Side-chain requirements of a minibinder against an acetaldehyde dehydrogenase

The site on this acetaldehyde dehydrogenase from Actinomycetes poses a problem of mixed chemistry. A β-sheet offers backbone hydrogen bonds along its edge and hydrophobic side chains across its face, but charged and polar groups lie among them and on the neighbouring helices. A binder must cover the nonpolar surface without stranding the polar groups. All structures and binding outcomes described here are computed, and none has been measured.

The target sequence is MTSVPIVASISRVVPVPYAEIVASISSKSAGPGARANIDEYTETTSHAIETVGGARRGKAIIILNPADPPMIMRDTVLALVDDPGGVRRDEIVASITAMVGDVSSYVPGYRLKQQVQFAEIPADSPVHTLTDGAHATHQVTVFLEVEGAAHYLPAYAGNLDIMTSAAVRAGEELAR

The starting 64-residue minibinder is EYFKGLSPELVARVRQILVNQGILKPGAKFNAQADEDDDGYTNVTVEFFDEDEDEPVTVEIFMN

Predicted complex (target, then binder):
């Protein structure tokens, strides 16, 4: 949920027919009942990608990775956008960068891992099946990490990541 | 490579997901099996060899 604001930073500029957030977590940090927690997290986050993130369709994906050491939480945000001609690329990148700054103010170590990718979707790309018939022209990929912390799948707290919930509420207050 | 219970579209998606996360090198081979859990969620078990490892790497992908 920490990266749902990144989807919103894109959707405030252009339509987003589809967005997904992929998060890798350590299997060592998954406690008993971890699978039930994962299912609840993916359902809740998929809904938030749509309702808060502003994507027409949202999907959350969790990877359990046994790699050692699990030093950094990594999120990948993939958004399929409708930006004919790619003319709003700089505006989208600026909006994402600003939102990463906002999130980092209450999630220490939250940062872009690498440059935002912005690429035209080929006409024959299988990703068109993800939009469920809605038009999309470009793929935006945002690579995020939280430096210096091993992240655990949170215990259930109302189906919301505390940091993501704080981001959503702050965004709502500022948008008024 | 073998893919059990995965459509070609899902295989392509799994590859993209793993590469974007830095888990799989571009062009690397992997084996995968998809299963549906009791709640209807898709689980994909992925296995691949990393030349830097003595044994295969296994990751689990959970999607709705």
């Amino acid at each position: 949920m920490t990266s749902v604001p990144i989807v919103a930073s894109i959707s405030r500029v252009v339509p987003v027919p589809y967005a997904e957030i992929v998060a890798s977590i350590s299997s060592k940090s998954a406690g008993p009942g971890a699978r039930a927690n994962i299912d609840e997290y993916t359902e809740t986050t998929s809904h938030a990608i749509e309702t808060v993130g502003g994507a027409r369709r949202g999907k959350a994906i969790i990877i359990l990775n046994p790699a050692d050491p699990p030093m950094i939480m990594r999120d990948t945000v993939l958004a399929l956008v409708d930006d004919p001609g790619g003319v709003r690329r700089d505006e989208i990148v600026a909006s994402i960068t600003a939102m990463v700054g906002d999130v980092s103010s209450y999630v220490p170590g939250y940062r872009l891992k690498q440059q935002v990718q912005f690429a035209e979707i080929p006409a024959d790309s299988p990703v068109h099946t993800l939009t469920d018939g809605a038009h999309a022209t470009h793929q935006v990929t945002v690579f995020l990490e939280v430096e210096g912390a091993a992240h655990y799948l949170p215990a259930y707290a109302g189906n919301l990541d505390i940091m993501t919930s704080a981001a959503v509420r702050a965004g709502e207050e500022l948008a008024r | 490579e073998y893919f059990k219970g995965l459509s070609p579209e899902l295989v392509a998606r799994v590859r993209q997901i793993l590469v974007n996360q830095g888990i799989l090198k571009p062009g690397a081979k992997f084996n995968a099996q998809a299963d549906e859990d009791d709640d209807g969620y898709t689980n994909v078990t992925v296995e691949f060899f990393d030349e830097d490892e003595d044994e295969p790497v296994t990751v689990e992908i959970f999607m709705n």

The binder's first helix lies across the sheet, near target E20, V22 and I63. Its fourth strand runs along the edge, where binder E60 and F62 pair through their backbones with target L64 and I62. Each round makes substitutions in the incumbent, the best design so far, and is compared with it.

Round 1 makes Y41A in the binder's third strand, and predicted affinity is essentially unchanged. The tyrosine rests against target D39 and hydrogen-bonds to E43, whereas alanine only grazes D39. These contacts appear to contribute little, perhaps because water serves the carboxylates equally well. The starting design remains the incumbent.

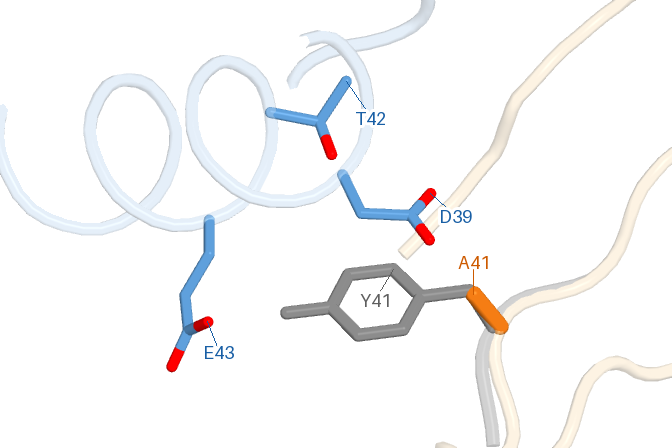
Y41A beside target D39, T42 and E43, with the old side chain in gray, the new in orange and target residues in blue. These views use one predicted model apiece and draw its polar contacts as dashes; the description keeps to bonds found in a majority of the models.

With N20S, in the first helix, round 2 is predicted to bind worse. Asparagine lies against target F143, while the shorter serine hardly reaches F143 or T76. Binder I17 picks up target I61 and I63, but binder R13 leaves L130. The asparagine's extra reach probably matters, and it is retained.

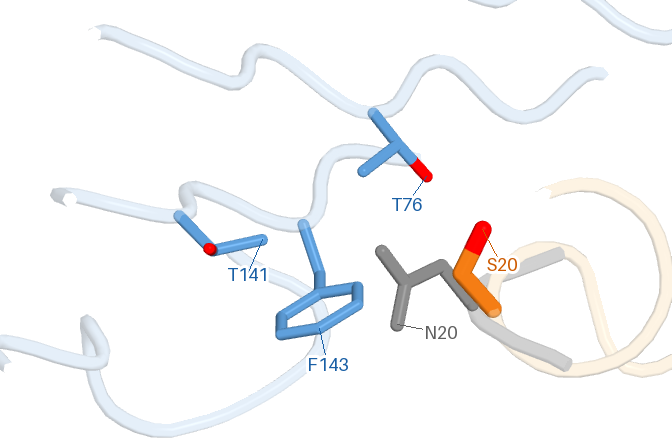
N20S with target T76, T141 and F143.

Round 3 introduces L18Y in the same helix, and predicted affinity decreases sharply. The leucine only brushes target I63, yet with tyrosine the binder cannot be placed with confidence, leaving no contacts to interpret. The larger ring may disturb the binder's own packing. The substitution is discarded.

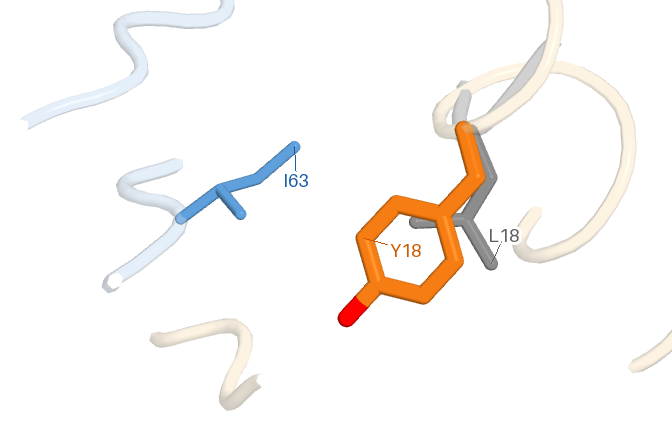
L18Y with target I63.

Round 4 combines R13M and I17L, both in the first helix, and comes out behind in the prediction. Methionine finds no stable partner, forfeiting the arginine's salt bridge to target E20 and its contact with L130. Leucine keeps target V22 and adds I61, and binder Q21 gains hydrogen bonds to the target backbone. The lost charge pair is a plausible cause, although the substitutions are not tested separately. Neither is kept.

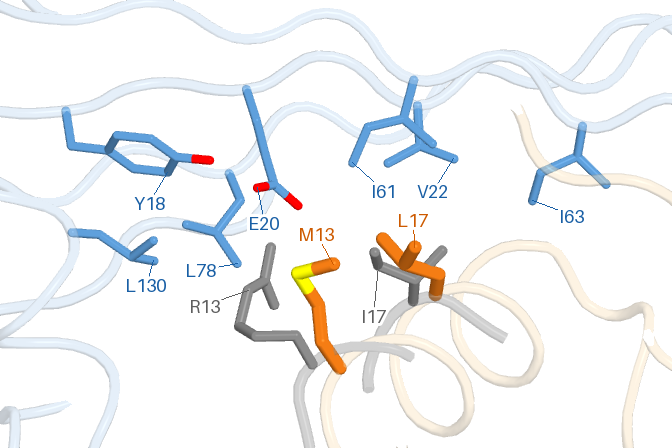
R13M and I17L with target Y18, E20, V22, I61, I63, L78 and L130.

In round 5, F62H in the fourth strand leaves predicted affinity about level. Phenylalanine packs against target R35, I38 and L64; histidine gives up R35 but keeps the other two, along with the backbone pairing to I62. A smaller, more polar ring seems adequate here, though the incumbent stands.

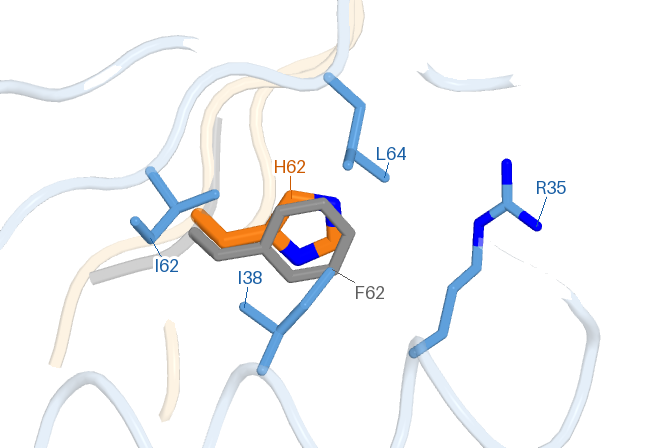
F62H with target R35, I38, I62 and L64.

Round 6 reverses a charge in a binder loop with E53K, and predicted affinity increases. The glutamate has no lasting contact with the target, and the lysine merely skims A67, so direct contacts do not explain the gain. Longer-range attraction may contribute, since target D68 is adjacent and the binder is rich in acidic residues. This design becomes the incumbent.

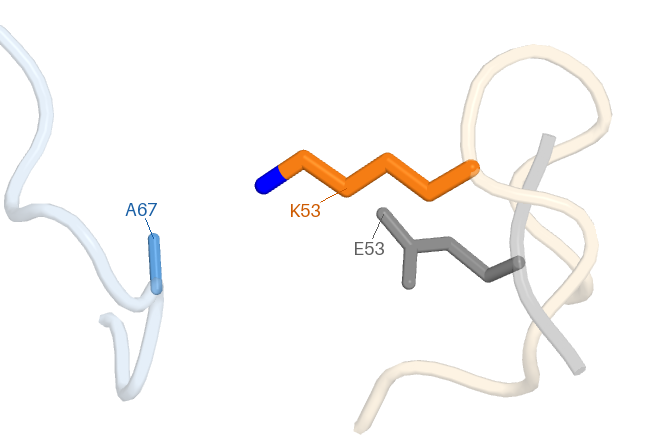
E53K with target A67, the old binder being superimposed on the new pose.

D39P, the loop substitution of round 7, makes no appreciable difference to predicted binding. Binder D39 sits near the like-charged target D39, and proline makes no persistent contact. Binder D37 also ceases to approach that aspartate, while binder Q21 loses its hydrogen bond to the V22 backbone. Either the repulsion is weak or its relief is offset. The aspartate stays.

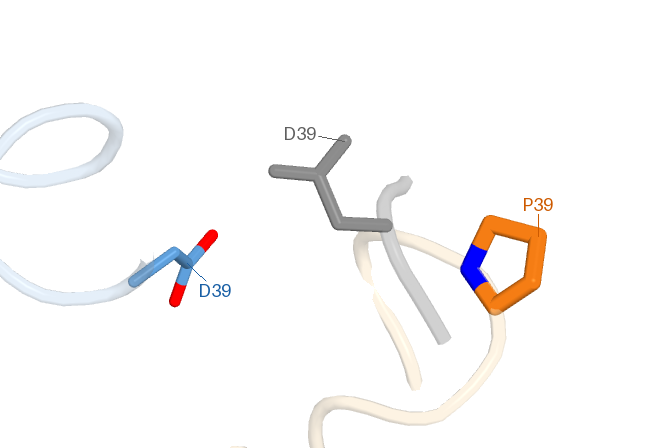
Binder D39P with target D39.

Round 8 tries F62L and draws level with the incumbent in the prediction. Leucine loses the ring's contacts with target R35, I38 and L64, but settles against I62 and preserves the backbone pairing with it. Together with the histidine result, this suggests that strand pairing matters more here than aromatic packing. Phenylalanine is carried forward.

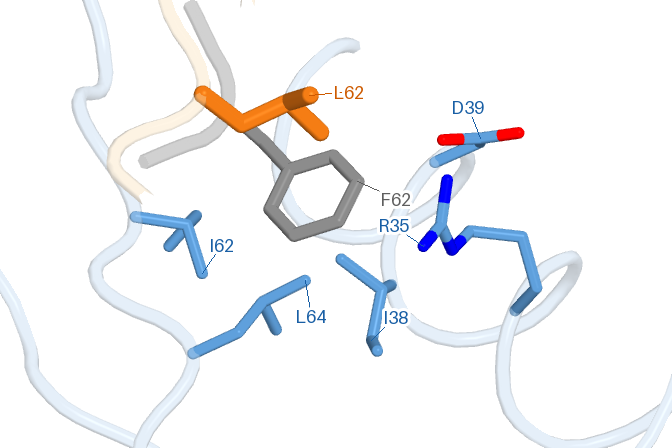
F62L with target R35, I38, D39, I62 and L64.

Round 9 shortens a first-helix side chain with Q21N, and the design is predicted to bind worse. Glutamine hydrogen-bonds to target S24 and T76 and to the backbone of V22 and R74. Asparagine touches V22 and I63 but keeps only the hydrogen bond to T76, and binder I17 and N20 lose their contacts with V22 and F143. The amide apparently needs glutamine's length to reach its partners, and the substitution is dropped.

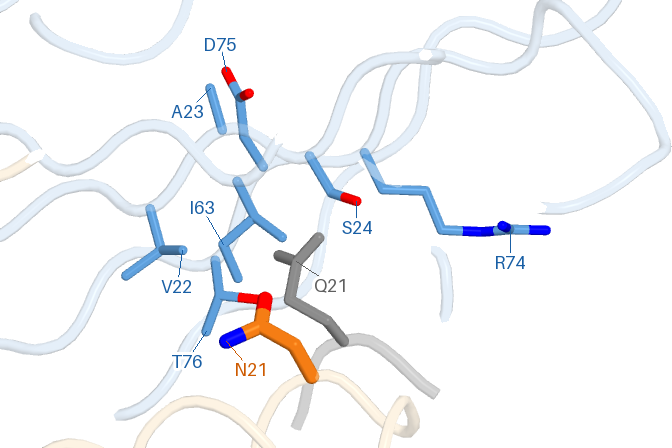
Q21N with target V22, A23, S24, I63, R74, D75 and T76.

Predicted affinity holds steady in round 10, which makes I61V in the binder's fourth strand. Both residues pack against target I63, and both are β-branched and well suited to a strand. The extra carbon of isoleucine seems dispensable, but the incumbent is unchanged.

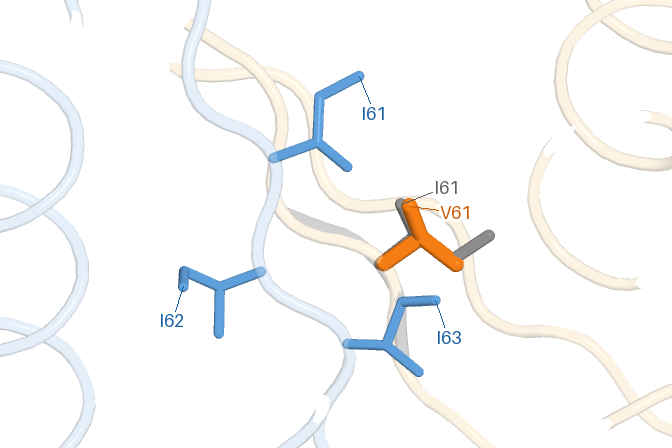
Binder I61V with target I61, I62 and I63.

Round 11 pairs L18Q with F62V and falls far behind in the prediction. Glutamine loses the leucine's light touch on target I63. Valine retains I38 and the backbone pairing with I62, but not R35 or L64. Because position 62 has already tolerated two replacements, suspicion falls on the polar residue at 18, though this round cannot isolate it. Both are discarded.

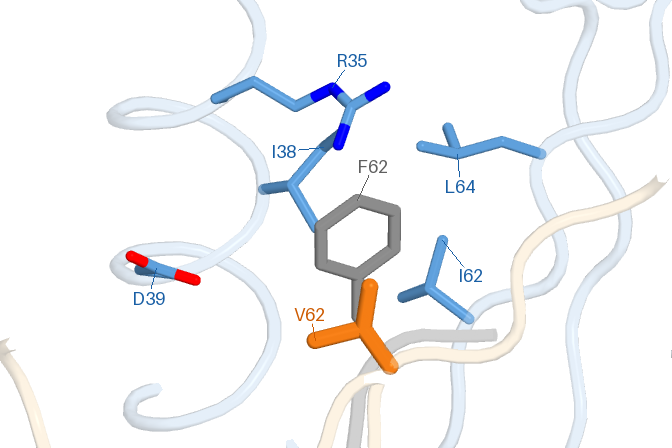
F62V with target R35, I38, D39, I62 and L64.

Round 12 tests L18W, which is predicted to bind far worse. The leucine's marginal contact with target I63 gives way to a complex with no reliable binding arrangement. As with tyrosine, a bulky ring may simply not fit, and leucine stays.

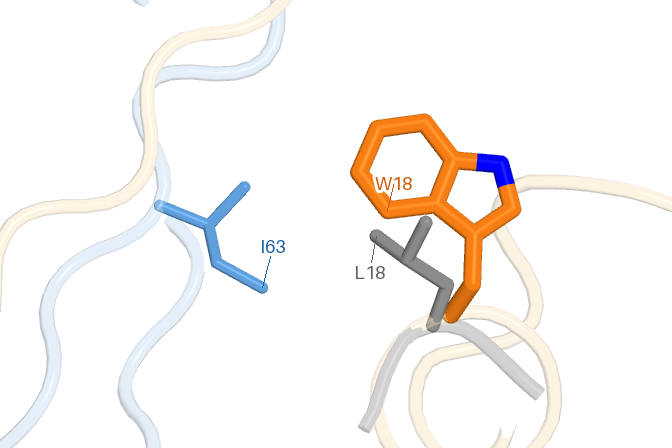
L18W with target I63.

In round 13, L18F brings a large decrease in predicted affinity. Phenylalanine packs against target I63 more fully than leucine does, but binder Y41 loses target D39, V59 loses N65, and the salt bridge to target R35 passes from binder E60 to D37. The ring may gain its local contact by displacing the binder's sheet. It is not adopted.

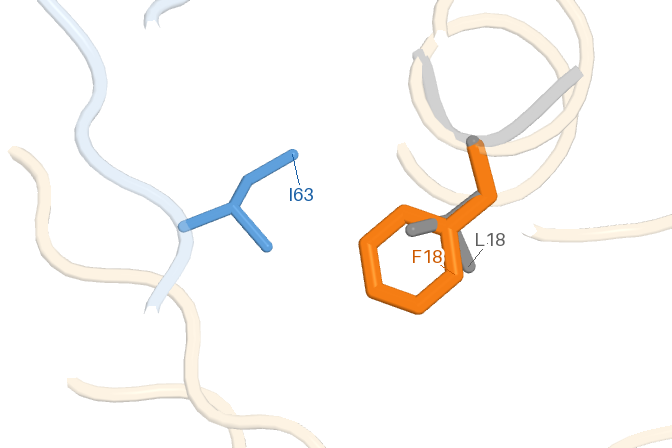
L18F with target I63.

Round 14 places I17R in the first helix and comes out ahead in the prediction. Isoleucine packs against target V22. Arginine keeps that contact, extends to target I61 and forms a salt bridge with E20, which binder R13 relinquishes. It probably suits this mixed surface because its aliphatic stem covers hydrophobic residues while its charged tip reaches the carboxylate. The design becomes the incumbent.

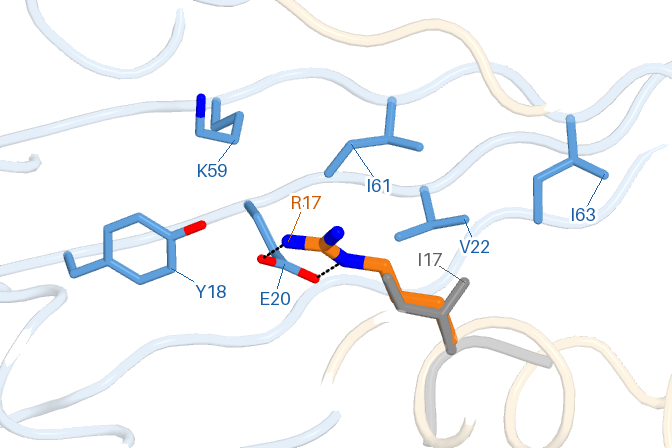
I17R with target Y18, E20, V22, K59, I61 and I63.

Round 15 joins E9F in the first helix with N64Y at the binder's C-terminus, and the design is predicted to bind better. Glutamate touches only target P126, whereas phenylalanine covers P126, V127 and L130, a patch chemically suited to a nonpolar ring. Tyrosine exchanges the asparagine's hydrogen bond to target S46 for packing against T42 and E43, keeping the backbone hydrogen bond to K59. Binder R13 leaves L130 and regains E20, and L18 now rests on target I63. Either ring, or both, may account for the gain, and both enter the incumbent.

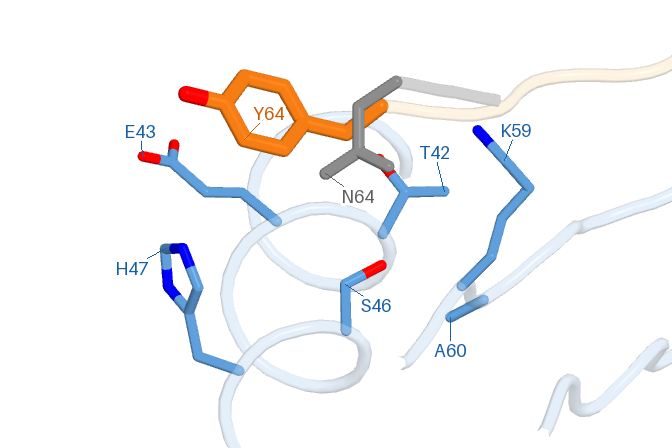
N64Y with target T42, E43, S46, H47, K59 and A60.

With R17Q and F62R in round 16, predicted affinity decreases steeply. Glutamine still packs against target V22 and I61 but replaces the salt bridge to E20 with a hydrogen bond. Arginine at 62 keeps I38 and the strand pairing and forms a salt bridge with target D39, yet loses R35 and L64. Binder Y64 also loses T42 and its backbone bond to K59. Weaker attraction to E20 or a positive charge close to target R35 could be responsible, and neither substitution is kept.

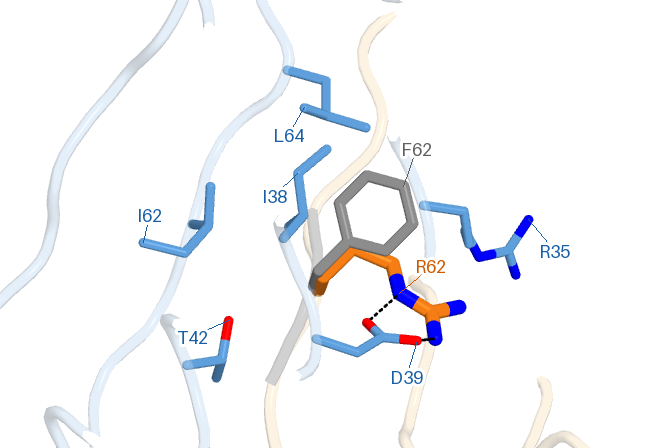
F62R with target R35, I38, D39, T42, I62 and L64.

Round 17 makes L18E, and the design is predicted to bind much worse. Where leucine packs against target I63, glutamate instead touches and hydrogen-bonds to N65, and the binder shifts on the target. Binder R17 loses E20 and V22, and F9 loses L130. Since aromatic and polar replacements all fare badly, position 18 probably occupies a tight, nonpolar space that helps seat the helix. The incumbent stands.

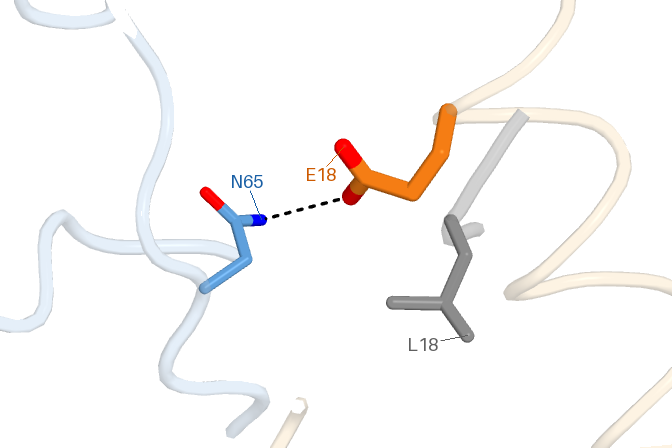
L18E with target N65, the old binder being superimposed on the new pose.

The best design overall is that of round 15, carrying E9F, I17R, E53K and N64Y. It is predicted to bind far better than the starting design, and its interface is modelled with confidence. In this model, binder K53 hydrogen-bonds to the backbone of target D68.

Its sequence is EYFKGLSPFLVARVRQRLVNQGILKPGAKFNAQADEDDDGYTNVTVEFFDEDKDEPVTVEIFMY

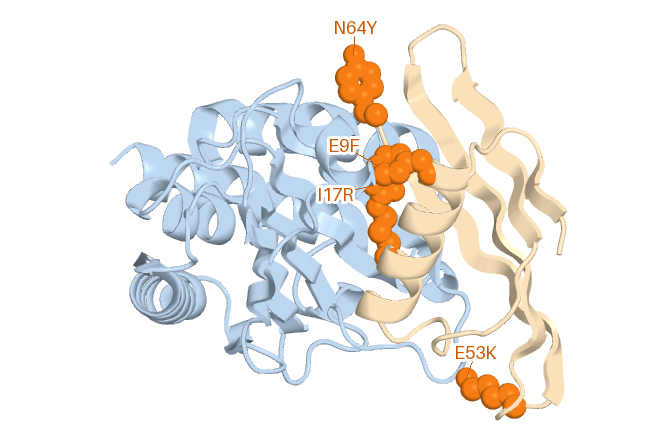
The final complex, with the target in pale blue, the binder in pale orange and side chains that differ from the start as orange spheres.

The predictions favor a binder whose first helix matches the mixed face of the sheet closely. Arginine at binder position 17 covers target V22 and I61 and, with R13, pairs with E20. Position 21 prefers glutamine, long enough to hydrogen-bond around target S24 and T76, and position 20 prefers asparagine to serine against F143. Position 18 calls for leucine beside target I63, modest as that contact looks. At the margins, the predictions favor lysine at 53 near target A67 and D68, and aromatic residues at 9 and 64, tested only together, against the P126, V127 and L130 patch and against T42 and E43.

The fourth strand supplies backbone pairing with target I62 and L64 and is more permissive in its side chains, accepting valine at binder position 61 and histidine or leucine at 62. Alanine at 41 and proline at 39 are likewise tolerated. What the predictions disfavor is an aromatic or polar residue at 18, a shortened side chain at 20 or 21 and, on the less certain evidence of paired substitutions, the removal of positive charge facing target E20.